User: What surface does this 88-residue minibinder cover on its target, the Suppressor of fused-like domain-containing protein from Actinoplanes?

Target: MMWDAVTEALGRLYPQSQPWHVSFPPGGADLRAGSVYPADGHWHYVSYGLGSRWGVELTFRLRRGSEVQPPQWPFVLLNRVAGYANGLPERLEEGQWMDVRGPITGFPHTDGADTGLTVLILAVDPQLGERFLQLVGVTAAEANGDADIDDDPLLVTDPSRV

Starting binder: MTEKQRELLIDFLKEGRSPLGISSLSDDDIERLYDVFKAKVDALPDADEELFDSFAFVDDNGLVIINPNHPASEALREAVAEVKAEAA

A model of the two together, with the target as the first chain:
């Protein structure tokens, strides 16, 4: 997927918003770039650079608190998932899950808080469609079917809920 | 701005052509974009090195983030428009 197609999709969803944009260091990262858009009640993160190999990009939706700037840790998370995916024989698909083996926020090594969300589930991004796989943070119990997953239509992750 | 900050921001602009809406600009246009942007930032009230650091900050891993709500972001938009008009 071309970078312009990613930008166009987010621009159609958020036509009056300007994103924060990040670049990853050359040779030291599995992603090339990422953007985050302010949405209603959450931050909507998107990756750039996986589309040419996998035909998909990753997204992540983070519950927005009182902060006026989006946290940086979801870009670190997206890059970690990209690195994991690049080591796989096949691309990531909807319905897969990954044990992060610690807080999805990267606590204490990032700007993210400690949390009981330690697992990521992949879902089709509910507003962007099949070319965008959204990461959804859950507990191990939720991932194992021992607890119900929240019925949020946008699948917004809230690290403070646990 | 230091020469290291200049190089980092130019690289950032080159990598971010699509999400920043500057896909039509050549590498030379982007270097000129930086010069126009810097002149506009230097003309802002209270312009100093600390103002630029709050606009575009770099973490320990070299991740460059541009704050769209910062006063310098308007200067960047103006610089983009000016350079795109010259390149057309």
């Amino acid at each position: 997927m071309m970078w312009d197609a990613v930008t166009e999709a987010l621009g159609r969803l958020y036509p009056q918003s300007q994103p924060w944009h990040v670049s990853f260091p050359p040779g030291g990262a599995d992603l090339r770039a990422g953007s985050v858009y302010p949405a209603d009640g959450h931050w909507h993160y998107v990756s750039y650079g996986l589309g040419s190999r996998w035909g998909v990009e990753l997204t992540f939706r983070l519950r927005r608190g009182s902060e006026v700037q989006p946290p940086q840790w979801p870009f670190v998370l997206l890059n970690r998932v990209a690195g994991y995916a690049n080591g796989l024989p096949e691309r990531l698909e909807e319905g897969q899950w990954m044990d992060v083996r610690g807080p999805i926020t990267g606590f204490p090594h990032t700007d993210g808080a400690d949390t009981g969300l330690t697992v990521l589930i992949l879902a089709v991004d509910p507003q962007l469609g099949e070319r965008f796989l959204q990461l959804v943070g859950v507990t191990a119990a939720e991932a194992n079917g021992d607890a119900d997953i929240d019925d949020d239509p946008l699948l917004v992750t809230d690290p403070s809920r646990v | 701005m230091t020469e290291k900050q200049r190089e980092l921001l130019i690289d950032f602009l080159k990598e971010g052509r699509s999400p920043l809406g500057i896909s039509s600009l050549s590498d030379d246009d982007i270097e000129r974009l930086y010069d126009v942007f810097k002149a506009k930032v230097d003309a802002l009230p209270d312009a100093d090195e600390e103002l630029f650091d709050s606009f575009a900050f770099v973490d320990d891993n070299g991740l460059v983030i541009i704050n769209p709500n910062h006063p310098a972001s308007e200067a960047l938009r103006e610089a983009v428009a000016e350079v795109k008009a010259e390149a057309a």

Expert: It covers the target strand from W20 to F24, with neighboring loops and helices. From the binder's first helix, F12 lies against target H21, V22 and S23, S18 hydrogen-bonds to target W3, D4 and T7, and P19 nestles against target W3, H21 and Y48. The binder's second strand sets L63 and I65 against target V22. All structures and changes in binding described here are computed rather than measured.

User: What happens if the binder takes E to F at position 15, N to D at position 67 and P to A at position 68?

Expert: This mutant is predicted to bind more weakly than the start. Binder E15, in the first helix, originally forms a salt bridge with target R32, while loop residue P68 rests on target W20 and its neighbor N67 grazes target W20 and Q69. The mutant cannot be placed reliably, and no single substitution can be blamed.

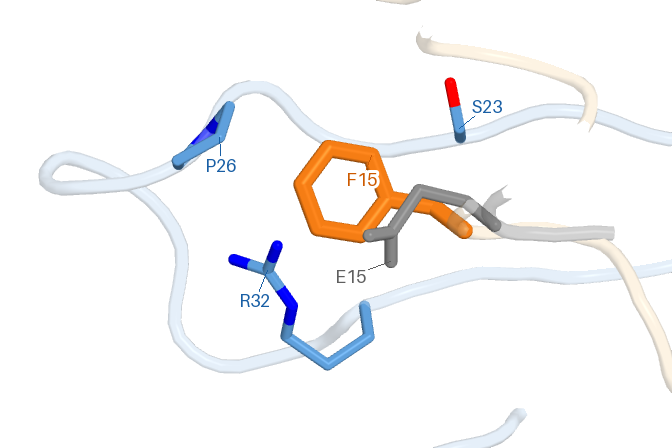
E to F at position 15, with the old side chain gray, the new one orange, and target S23, P26 and R32 blue. In every panel, a dashed line is a polar contact in that particular model; the text goes by what most predictions agree on, which may be fewer bonds.

User: And D to E at position 59?

Expert: Predicted binding stays about the same, so the start is kept. D59, in the binder's first strand, only brushes target Q72. Glutamate carries the same charge one carbon farther out, but this model is too uncertain to show whether it uses that reach.

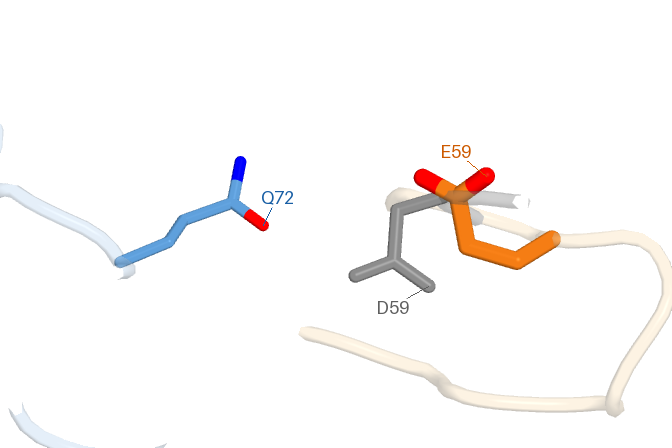
D to E at position 59, with target Q72.

User: What about N to I at position 69?

Expert: There is no clear change in predicted binding, and it is not adopted. This binder loop residue goes from skimming target W20 to resting against target Q69. A new contact does not necessarily improve a design.

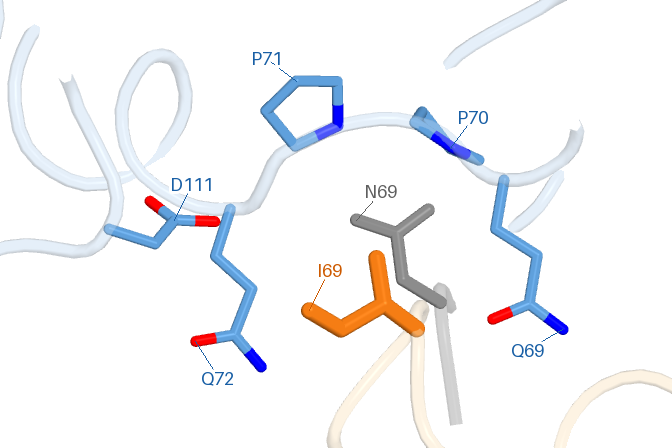
N to I at position 69, with the old binder laid onto the new pose beside target Q69, P70, P71, Q72 and D111.

User: How about G to H at position 16, N to W at position 67 and P to K at position 68?

Expert: Together they give a binder predicted to bind more weakly. G16, in the binder's first helix, just reaches target H21, and binder N67 and P68 sit by target W20. All three replacements are larger, and losing proline frees the loop's backbone. Crowding or flexibility could be responsible, but there is no dependable pose to check.

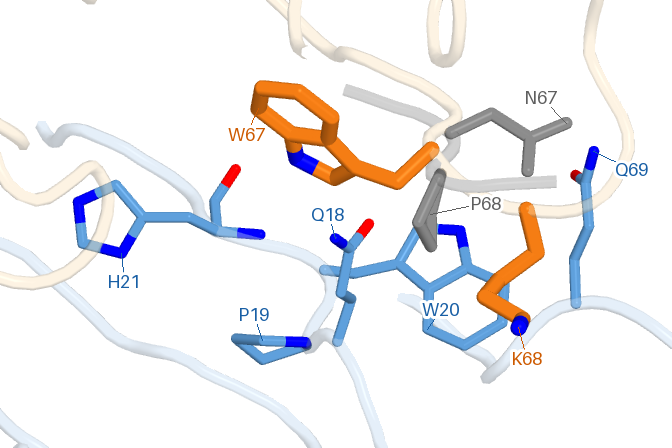
P to K at position 68 and N to W at position 67, laid onto the earlier design's pose, with target Q18, P19, W20, H21 and Q69.

User: What does E to L at position 15 do?

Expert: The mutant is predicted to bind more weakly. Leucine cannot form glutamate's salt bridge with target R32 and offers no polar group in its place. That may explain the loss, though the new contacts are uncertain.

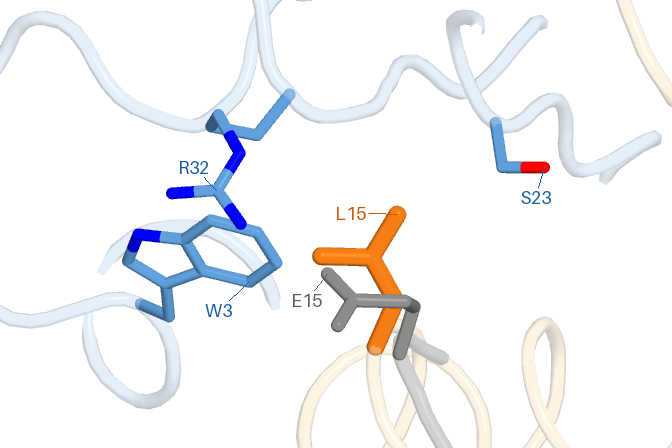
E to L at position 15, with target W3, S23 and R32.

User: And E to R at position 15?

Expert: It is predicted to bind about as tightly as the start, which remains the best design so far. The salt bridge gives way to like charges near target R32, but the arginine hydrogen-bonds to the backbone of target F24 and leans on target P26. Elsewhere, binder P68 gains contact with target Q18 and P19, while binder P19 loses its packing against target W3. These changes seem to cancel, suggesting that the salt bridge is replaceable.

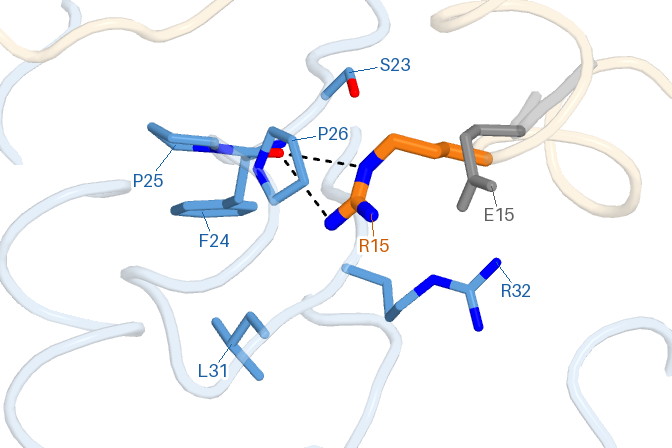
E to R at position 15, with target S23, F24, P25, P26, L31 and R32.

User: What comes of R to E at position 77?

Expert: Weaker binding is predicted. R77, in the binder's fourth helix, lies against target Q18. Glutamate is shorter and oppositely charged, and either difference might disturb that contact. Without a trustworthy placement, the cause stays open.

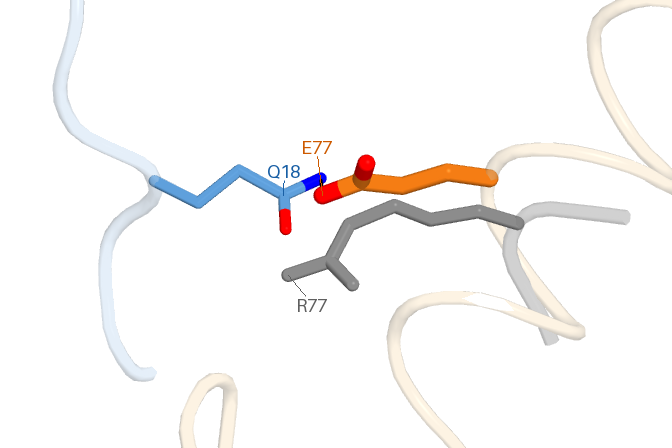
R to E at position 77, with target Q18.

User: How does E to W at position 15 fare?

Expert: This mutant is predicted to bind more weakly. The pairing with target R32 is no longer possible, and where the tryptophan settles is unclear. Since leucine also loses ground while arginine holds level, the position appears to prefer a flexible, charged side chain to a hydrophobic one.

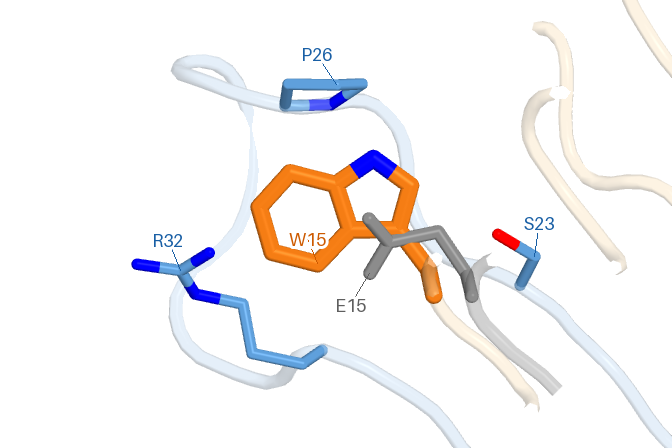
E to W at position 15, with target S23, P26 and R32.

User: What if E to R at position 15 comes with F to W at position 57 and V to L at position 64?

Expert: Predicted binding is essentially unchanged, so the start stays. Beforehand, F57 in the binder's first strand lightly touches target Q72, and V64 in its second strand skims target H21, V22 and S23. Both stay hydrophobic while growing, and arginine at position 15 is neutral alone. The mutant's pose is too doubtful to show how they fit together.

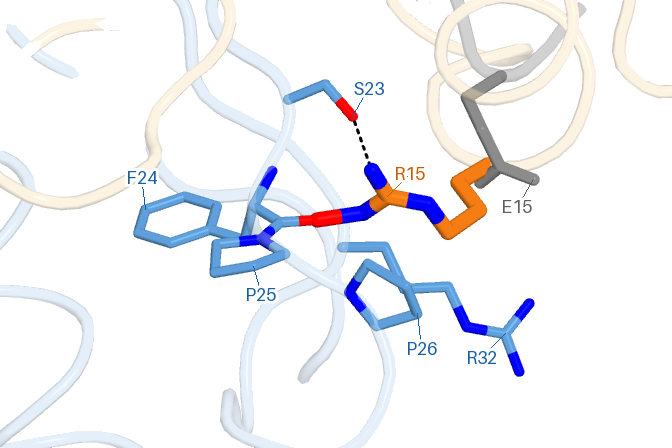
E to R at position 15, with target S23, F24, P25, P26 and R32.

User: What about G to N at position 16, D to T at position 48 and D to E at position 59?

Expert: This mutant is predicted to bind far more tightly and becomes the best design so far, carrying all three substitutions forward. Where glycine only grazes target H21, binder N16 hydrogen-bonds to target S23. Binder E59 now lies against target Q72 and hydrogen-bonds to it, and binder P68 picks up target Q18 and P19. Position 48, in a binder loop, has no lasting target contact before or after.

An added amide and a longer acid plausibly reach polar partners that their predecessors cannot. Still, the substitution at position 59 is neutral alone and the other two are not isolated, so the credit belongs to the combination.

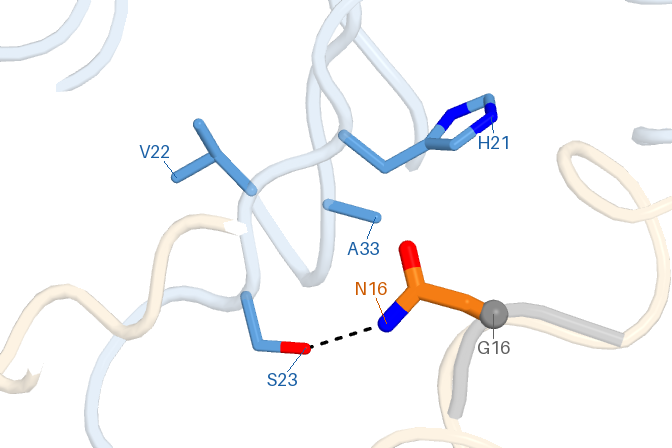
G to N at position 16, with target H21, V22, S23 and A33.

User: On that design, what does R to A at position 77 do?

Expert: It is predicted to bind more weakly, so arginine stays. Binder R77 here both rests on target Q18 and hydrogen-bonds to it, whereas alanine keeps no steady hold on the target. Binder N69 gains contact with target W20, apparently without compensating. Together with the glutamate result, this suggests that arginine's reach and hydrogen-bond donors matter.

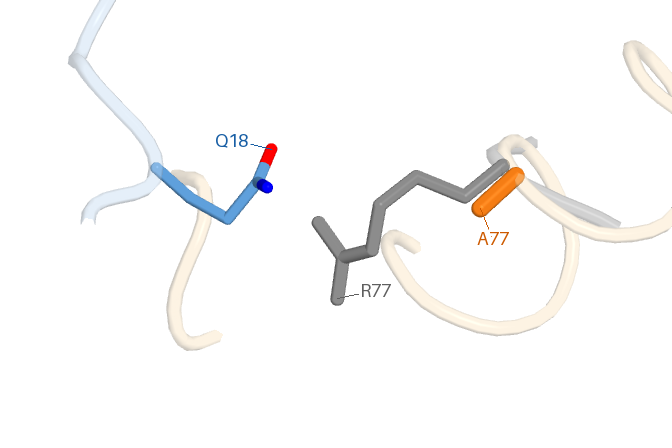
R to A at position 77, with target Q18.

User: And F to Y at position 12, E to K at position 15 and R to L at position 77?

Expert: Much weaker binding is predicted, and the set is dropped. In the best design so far, binder F12 covers target H21, V22 and S23, E15 only brushes target W3, S23 and R32, and R77 engages target Q18. Tyrosine adds a hydroxyl that may be awkward to bury, lysine reverses a charge, and leucine cannot make arginine's hydrogen bond. No reliable pose emerges, and their shares in the loss cannot be separated.

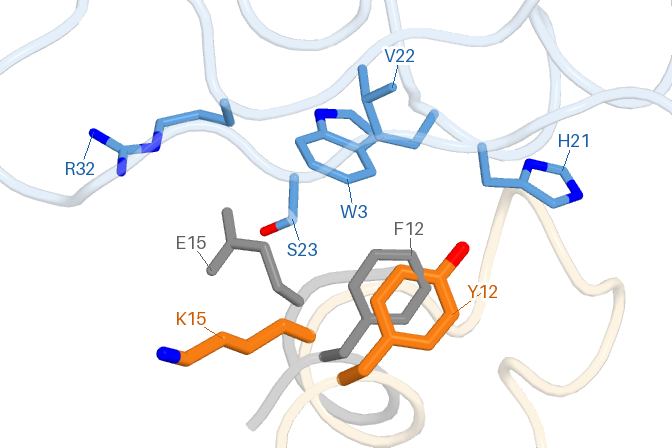
F to Y at position 12 and E to K at position 15, with target W3, H21, V22, S23 and R32.

User: What happens with S to T at position 18?

Expert: The mutant is predicted to bind far more weakly, so serine is retained. Binder S18, in the first helix, sits against target W3 and hydrogen-bonds to the backbone of target W3 and D4 and the side chains of D4 and T7. Its own backbone also bonds to target T7. Threonine keeps the hydroxyl but adds a methyl group, which may crowd this snug site or turn the hydroxyl away. That is an inference, since the mutant's placement is unresolved.

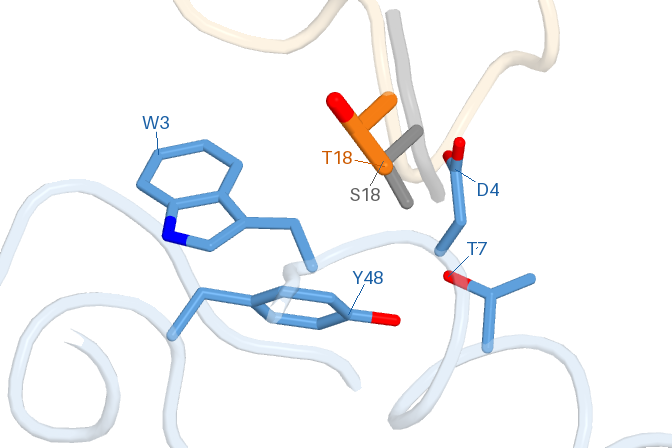
S to T at position 18, with target W3, D4, T7 and Y48.

User: How about A to L at position 56?

Expert: Far tighter binding is predicted, making this the best design so far. Neither side chain at this position in the binder's first strand makes steady contact with the target, so direct contacts do not explain the gain. Binder I66 does newly settle against target H21. Leucine might fill space within the binder and help position its strands.

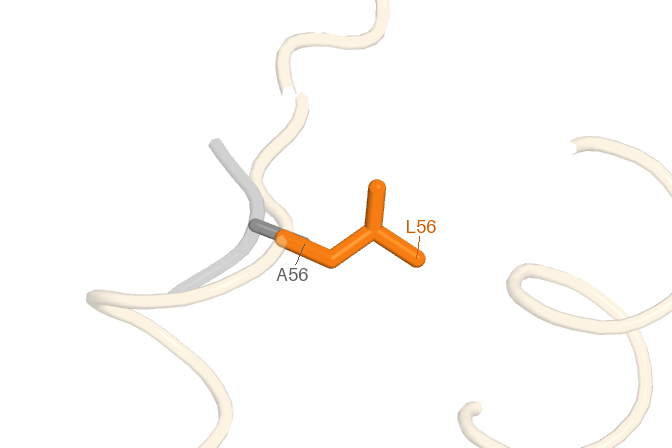
A to L at position 56, with no target residue close enough to be drawn.

User: And L to A at position 51?

Expert: This mutant is predicted to bind more tightly, and the substitution is carried forward. Position 51, in the binder's third helix, has no persistent target contact with either side chain. The interface offers no explanation, though an effect on the binder's own fold is possible.

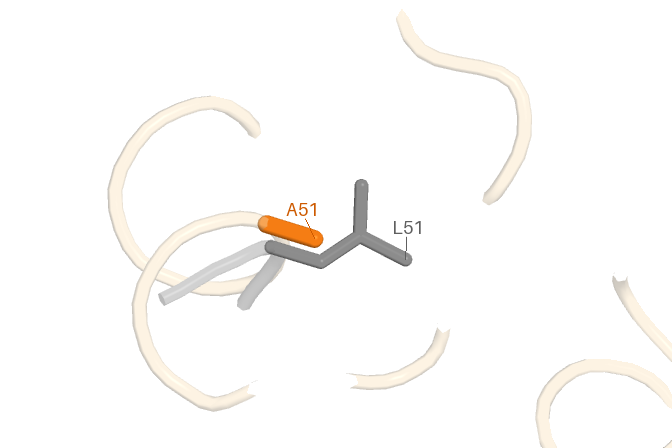
L to A at position 51, with no target residue near enough to be shown.

User: What does I to N at position 66 do?

Expert: Predicted binding hardly moves, and isoleucine is kept. This residue in the binder's second strand loses its packing against target H21 but retains its backbone-to-backbone hydrogen bond with it. Strand pairing, which either residue can supply, seems to matter more here than the side chain.

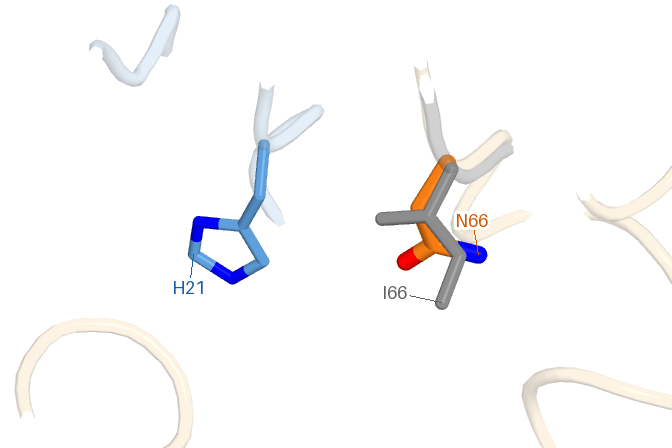
I to N at position 66, with target H21.

User: Which design comes out best overall?

Expert: It combines G to N at position 16, D to T at position 48, L to A at position 51, A to L at position 56 and D to E at position 59. It has a confidently modelled interface and is predicted to bind far more tightly than the start.

Final binder: MTEKQRELLIDFLKENRSPLGISSLSDDDIERLYDVFKAKVDALPDATEEAFDSFLFVEDNGLVIINPNHPASEALREAVAEVKAEAA

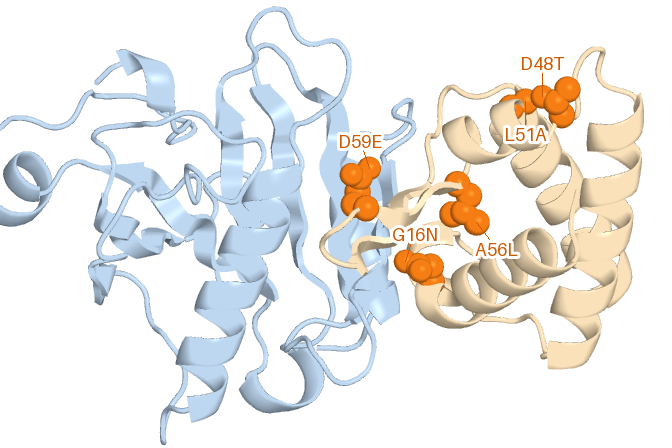
The whole final complex, with the target pale blue, the binder pale orange, and side chains that differ from the start as orange spheres.

User: What does this target want from a binder?

Expert: The predictions favor a binder strand paired with the target's, with binder V64 and I66 making backbone hydrogen bonds to target S23 and H21, respectively. Nonpolar binder residues surround that pairing: F12 on target H21 through S23, L63 on target F24, I65 on target V22 and Q72, P19 on target W3, H21 and Y48, and P68 on target Q18 through W20.

Among the binder's polar positions, they favor a small serine at 18 for target W3, D4 and T7, a long arginine at 77 for target Q18, and glutamate or arginine at 15, near target R32. Binder N16 and E59 add hydrogen bonds to target S23 and Q72, although their benefit appears only in combination, alongside binder T48. Away from the interface, leucine at 56 and alanine at 51 are favored for reasons that remain uncertain.

The predictions argue against hydrophobic side chains at binder position 15, against shortening R77 or reversing its charge, and especially against threonine at 18, however conservative that substitution looks.